# Mutating a minibinder against a phage baseplate plug family protein

The target is a phage baseplate plug family protein from *Lactiplantibacillus mudanjiangensis*.

Target sequence: MALRDEIPISADDIGQTFEIDLENGSYNMTLQYNEVAELFTVDLVSIDDDTHQILGEPLILDRPLWGWCTYPWLPPERLVPMDESGQETDINLDNLGQTVKLLDDSLGDDSDDND

Starting binder sequence: GSKYRREKTPASELQAEVNKYLQESLLILKQSLKEQGASDEEFKELAKYVHFDTFDEDKINEPKEVKVEINGKTYYVKMFKNFKIEPQ

All structures and binding outcomes described here are predicted by computation, and none has been measured.

## Candidate 1: G1S and R5K

The mutations G1S and R5K together outperform the starting sequence in silico. In the binder's N-terminal loop, Arg5 lies against target Pro8 and Phe18. Lys5 instead pairs its backbone with target Glu19 and forms a salt bridge to it, while binder Arg6 moves off that glutamate. Binder Ser1 makes no lasting contact. The new pairing plausibly anchors the loop to a target strand, although neither mutation is tested alone. Both enter the parent sequence, the best design so far.

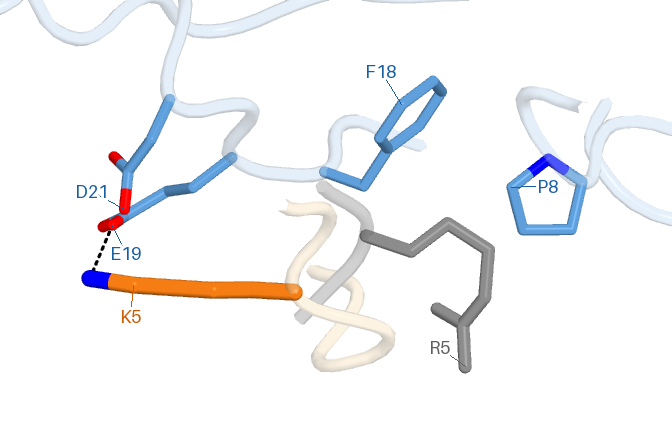
R5K beside target Pro8, Phe18, Glu19 and Asp21, with the old side chain in gray, the new one in orange and target residues in blue. Throughout, dashed lines are the polar contacts of just the one model drawn; the description keeps to bonds found in a majority of the models.

## Candidate 2: Y4F and L27G

With Y4F and L27G, the ranking is about the same, and the parent sequence stays. Binder Phe4 keeps the tyrosine's contacts with target Ile7, Pro8 and Ile20 and trades Glu6 for Phe18, suggesting that this nonpolar patch has little use for the hydroxyl. In binder helix 1, Gly27 gives up most of the leucine's contact with target Val36, at no evident net cost.

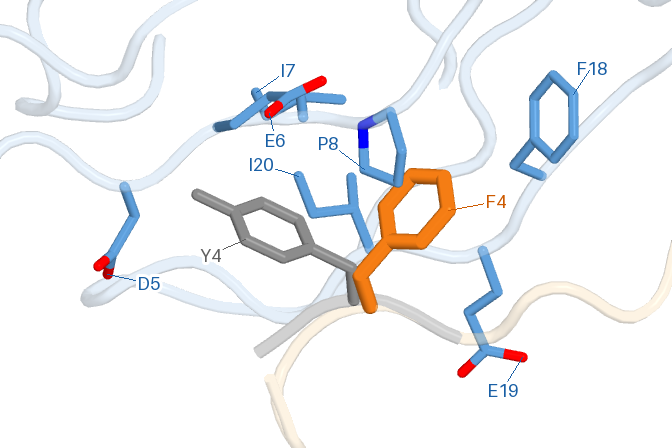
Y4F among target residues including Ile7, Pro8, Phe18 and Ile20.

## Candidate 3: F55L and K84Q

F55L and K84Q rank level with the parent sequence and are not kept. Neither side chain at binder loop position 55 engages the target steadily. On strand 4, Gln84 loses the lysine's contact with target Trp68, and binder His51 loses its hydrogen bonds to target Glu57 and Trp68. These interactions appear to be dispensable.

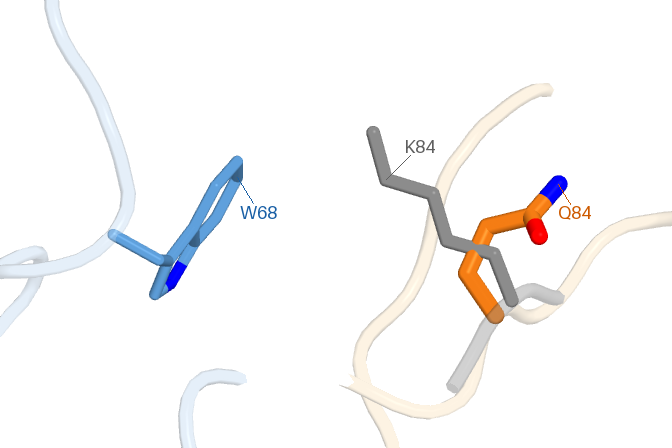
K84Q shown with target Trp68.

## Candidate 4: K8E and L26W

The calculation disfavors K8E with L26W, so both are dropped. Lys8, in the binder's loop, forms a salt bridge with target Asp13 and rests against Gln16; Glu8 puts a negative charge beside that aspartate. In helix 1, Trp26 extends the leucine's contact with target Val36 to Asn34, Ala37 and Leu39, but binder Phe43 and Phe52 lose touch with target Val36 and Leu55, respectively. Charge repulsion, crowding by the indole ring, or both could be responsible.

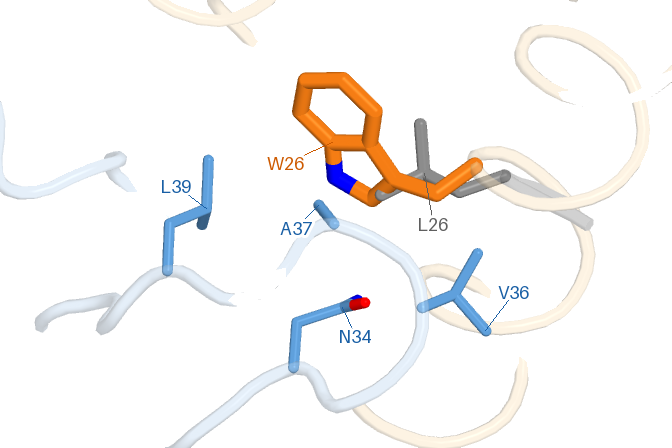
L26W beside target Asn34, Val36, Ala37 and Leu39.

## Candidate 5: E7A and H51M

E7A and H51M make no appreciable difference in silico, leaving the parent sequence in place. Binder loop position 7 only grazes the target with either residue. On strand 1, Met51 cannot reproduce the histidine's hydrogen bonds to target Glu57 and Trp68, but it lies against Pro58 and Trp68, so nonpolar contact may compensate. The salt bridge from binder Lys5 to target Glu19 also disappears without an evident penalty.

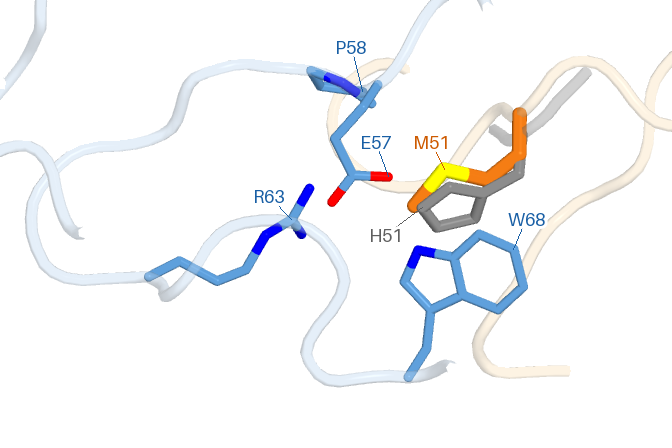
H51M with target Glu57, Pro58, Arg63 and Trp68.

## Candidate 6: K5R and L22D

Combining K5R with L22D gives a candidate that ranks lower and is discarded. Binder Arg5 retains the lysine's interactions with target Glu19 and adds a salt bridge to Asp21, so that pairing does not require lysine.

Suspicion falls instead on helix 1, where Leu22 lightly brushes target Asn34, Thr41 and Gly56. Asp22 brushes only Asn34 and brings a negative charge toward an acidic target without gaining a partner there. Binder His51 also loses its hydrogen bond to target Trp68, and binder Phe52 its contact with target Leu55.

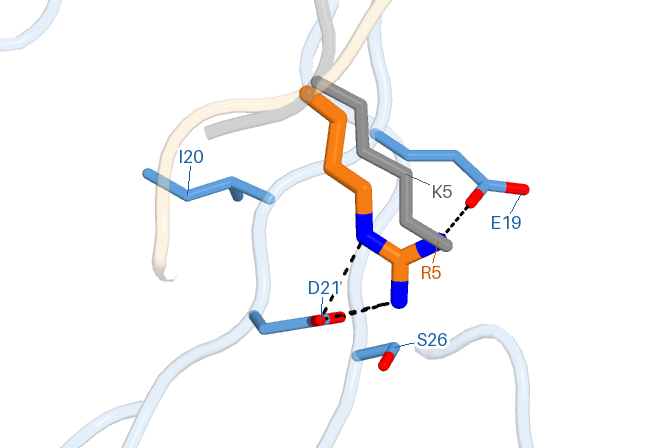
K5R near target Glu19, Ile20, Asp21 and Ser26.

## Candidate 7: R6F and E86Y

R6F and E86Y are neither favored nor disfavored as a pair, and the parent sequence stands. Binder Arg6 has only a marginal contact with target Pro8, and Phe6 finds no steady partner. Tyr86, also in a loop, rests against target Trp68 as the glutamate does. Binder Lys8 gains contact with target Phe18, but the added aromatic rings bring no apparent net benefit.

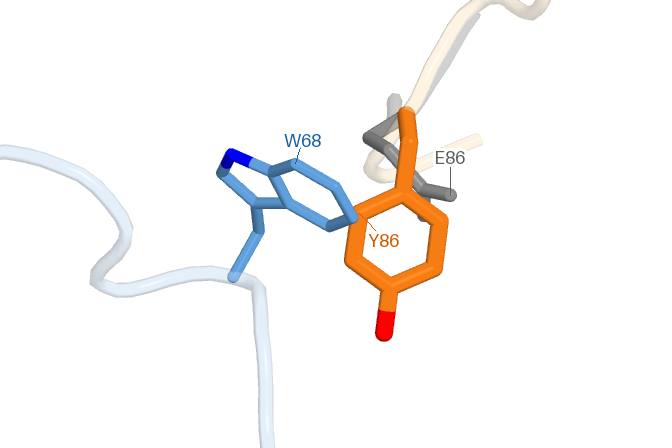
E86Y alongside target Trp68.

## Candidate 8: A47S and K48E

The ranking holds steady with A47S and K48E, which are not carried forward. Both lie in binder helix 2, where position 47 remains at the fringe of the interface. Glu48 preserves the contact with target Ile60 and the backbone hydrogen bond to Arg63, neither of which should need a particular charge. Binder Lys44 exchanges its salt bridge with target Glu38 for hydrogen bonds to the backbone of Ala37 and Glu38, possibly an even trade.

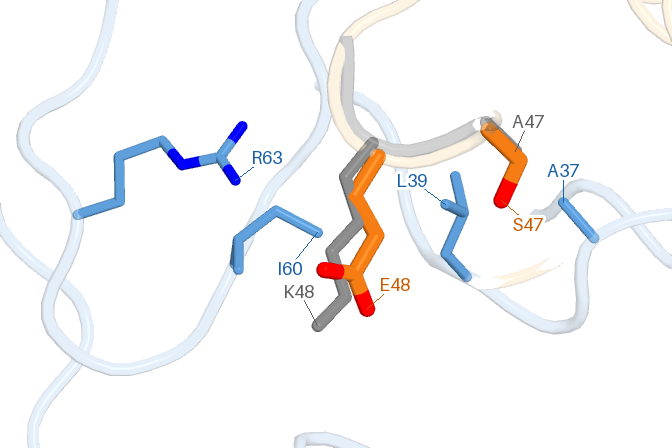
K48E and A47S with target Ala37, Leu39, Ile60 and Arg63.

## Candidate 9: S1L and E7Q

S1L with E7Q underperforms in silico and is set aside. Binder Leu1 just reaches target Asp5, whereas the serine has no stable contact. Binder Gln7 skims target Thr17 and Phe18 much as the glutamate does. These contacts do not explain the decline.

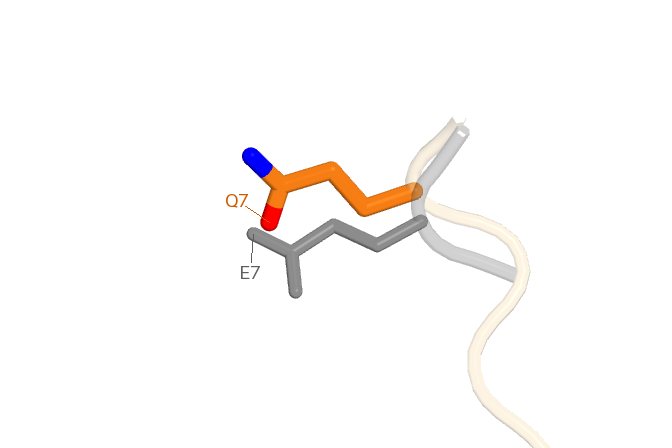
E7Q, with no target residue close enough to be drawn.

## Candidate 10: A11T and K30M

The candidate bearing A11T and K30M ranks below the parent sequence, which is retained. Binder Ala11 sits against target Gly15, and their backbones share a hydrogen bond. Thr11 reaches target Thr30 but loses that bond, and binder Gln15 no longer nestles against Thr30. A branched side chain may be too bulky for such a close backbone approach. Position 30 in helix 1 only grazes target Val36 before and after, although its lost charge could also matter.

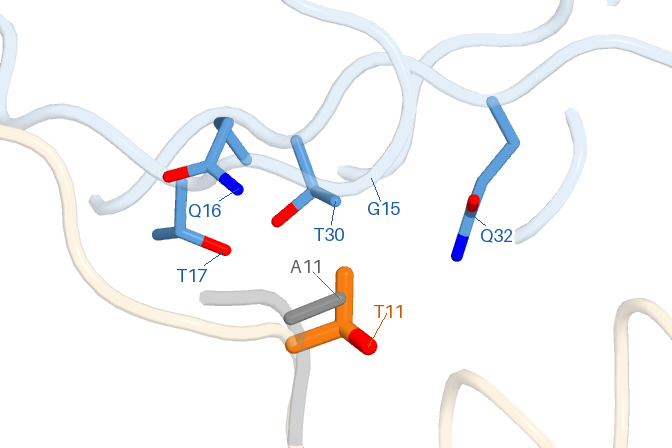
A11T among target Gly15, Gln16, Thr17, Thr30 and Gln32.

## Candidate 11: S1H and K30A

Together, S1H and K30A are disfavored by the calculation, and neither is kept. Binder His1, like the serine, has no steady partner. Ala30 loses a faint contact with target Val36, while binder Lys3 gains contact with target Asp21. The contacts offer no clear cause. Replacements of binder Ser1 and Lys30 have now each accompanied a lower rank twice, though never in isolation.

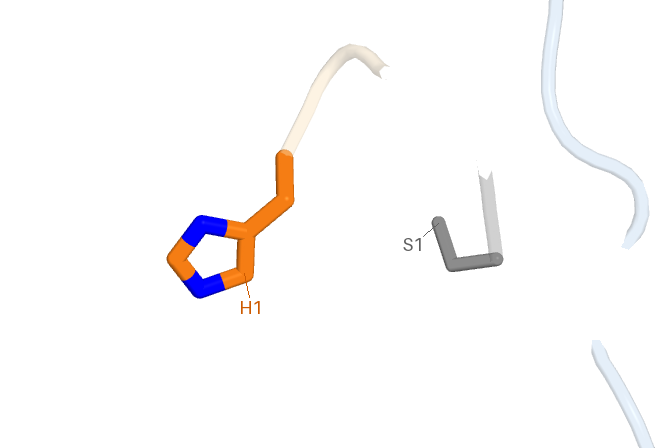
S1H, with the old binder laid onto the new pose and no target residue near enough to draw.

## Candidate 12: Y4H and E7R

Y4H and E7R perform about as well as the parent sequence in silico and do not replace it. The more polar binder His4 gives up the tyrosine's close fit against target Glu6, Ile7, Pro8 and Ile20, while Arg7 gains a salt bridge to target Glu19. Binder Lys3 and Lys5 lose their backbone pairing with target Asp21 and Glu19, but binder Ser1 and Lys5 now bond to the target backbone at Glu6 and Pro8. The loop seems to find a comparable alternative arrangement.

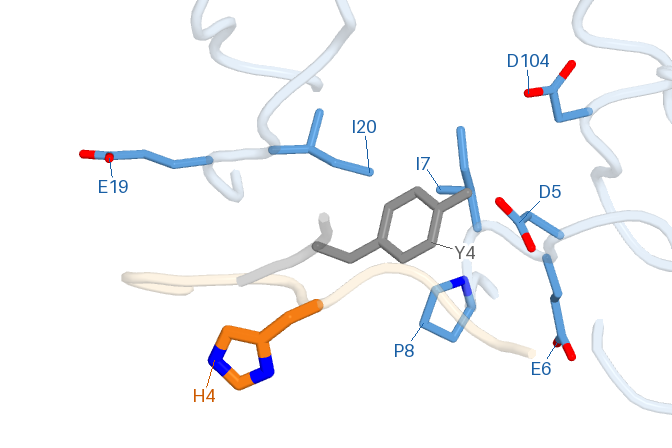
Y4H with target residues including Glu6, Ile7, Pro8, Glu19 and Ile20.

## Candidate 13: L22Q and L27K

L22Q and L27K rank higher as a pair, and both join the parent sequence. Where Leu22 in binder helix 1 merely brushes the surface, Gln22 settles against target Gly56 and hydrogen-bonds to its backbone. Lys27 keeps the leucine's contact with target Val36. Binder Asn19 also gains a hydrogen bond to the backbone of target Tyr33, and binder Gln23 and Phe55 meet target Val36 and Leu55, respectively.

A neutral amide can donate a hydrogen bond where leucine and charged aspartate cannot, which would fit all three residues seen at position 22. The positive charge of Lys27 may also suit the acidic target, so the credit cannot be divided.

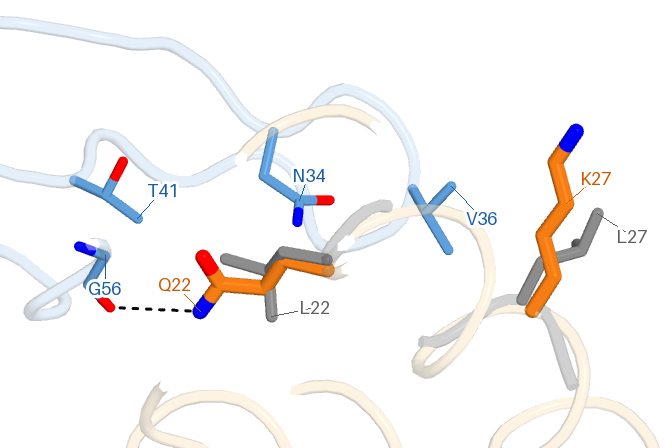
L22Q and L27K beside target Asn34, Val36, Thr41 and Gly56.

## Candidate 14: Q15S and V18A

Q15S and V18A leave the rank essentially unchanged and are not adopted. Both shorten side chains in binder helix 1. Ser15 loses the glutamine's interactions with target Thr30 but keeps hydrogen bonds to Gln32 and Asp43. Ala18 still touches target Leu55, now joined by binder Leu14. These contacts may be enough to offset the losses, which include binder Lys8 leaving target Gln16 and binder Gln23 leaving target Val36.

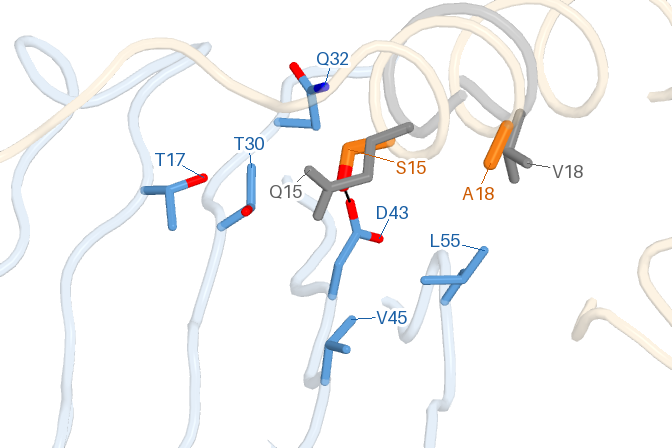
Q15S and V18A with target residues including Thr30, Gln32, Asp43 and Leu55.

## Candidate 15: K8S and F83W

With K8S and F83W, the design underperforms in silico, so the parent sequence remains. Binder Ser8 hydrogen-bonds to target Gln16 but forfeits the lysine's salt bridge to Asp13 and its contact with Phe18. Binder Gln15 also fits less closely against target Asp43. Position 83 on strand 4 has no steady target contact either way. Losing Lys8 is the likelier cause, in agreement with candidate 4, although Trp83 could affect the binder's own fold.

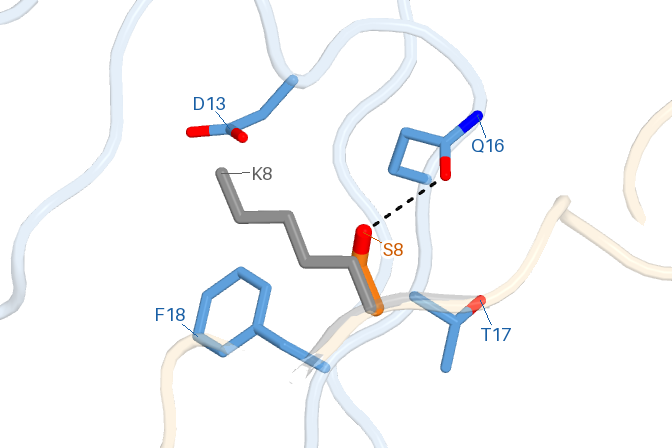
K8S near target Asp13, Gln16, Thr17 and Phe18.

## Candidate 16: K48R and Y49Q

The calculation is indifferent to K48R with Y49Q, and the parent sequence is unchanged. In binder helix 2, Arg48 keeps the contact with target Ile60 and the backbone hydrogen bond to Arg63, as lysine and glutamate do. Position 49 only skirts target Arg63 with either side chain, so the interface appears little altered.

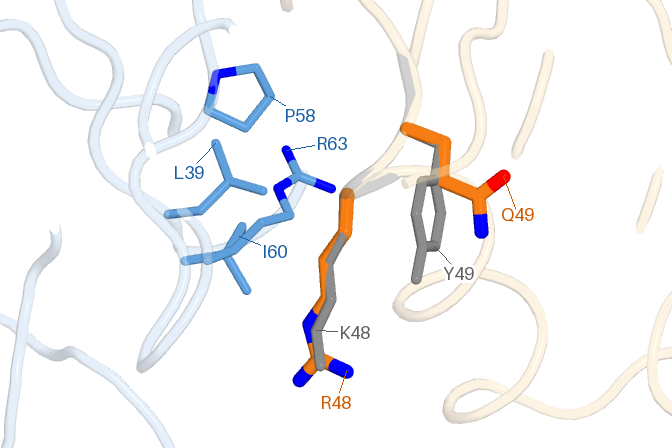
K48R and Y49Q with target Leu39, Pro58, Ile60 and Arg63.

## What this target wants from a binder

The best design overall is candidate 13, which carries G1S, R5K, L22Q and L27K. It ranks above the starting sequence, and its interface is predicted with confidence.

Final binder sequence: SSKYKREKTPASELQAEVNKYQQESLKILKQSLKEQGASDEEFKELAKYVHFDTFDEDKINEPKEVKVEINGKTYYVKMFKNFKIEPQ

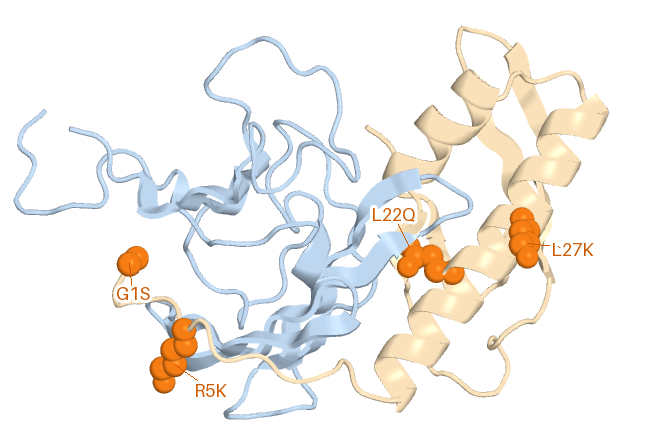
The final complex, with the target in pale blue, the binder in pale orange and side chains that differ from the start as orange spheres.

Because the mutations come in pairs, preferences at single positions are inferences. The predictions favor a binder loop whose backbone at positions 3, 5, 9 and 11 pairs with target Asp21, Glu19, Thr17 and Gly15. Along that loop, they favor a long, positive side chain at 8 for target Asp13 and a small one at 11. Lysine or arginine at 5 can engage target Glu19, and tyrosine or phenylalanine at 4 can cover target Ile7 and Ile20.

In helix 1, the predictions favor neutral hydrogen-bonding residues: glutamine or serine at 15, asparagine at 19, and glutamine at 22 for the backbone of target Gly56. Binder Leu26, Lys27 and Phe43 supply nonpolar surface around target Val36, as binder Val18, Phe52 and Phe55 do around target Leu55. Binder positions 48, 51, 84 and 86 tolerate the substitutions tried.

The calculations argue against acidic residues at binder positions 8 and 22, a short side chain at 8, and extra bulk at 11 or 26. They also counsel caution in replacing binder Ser1 or Lys30, for reasons the contacts do not reveal.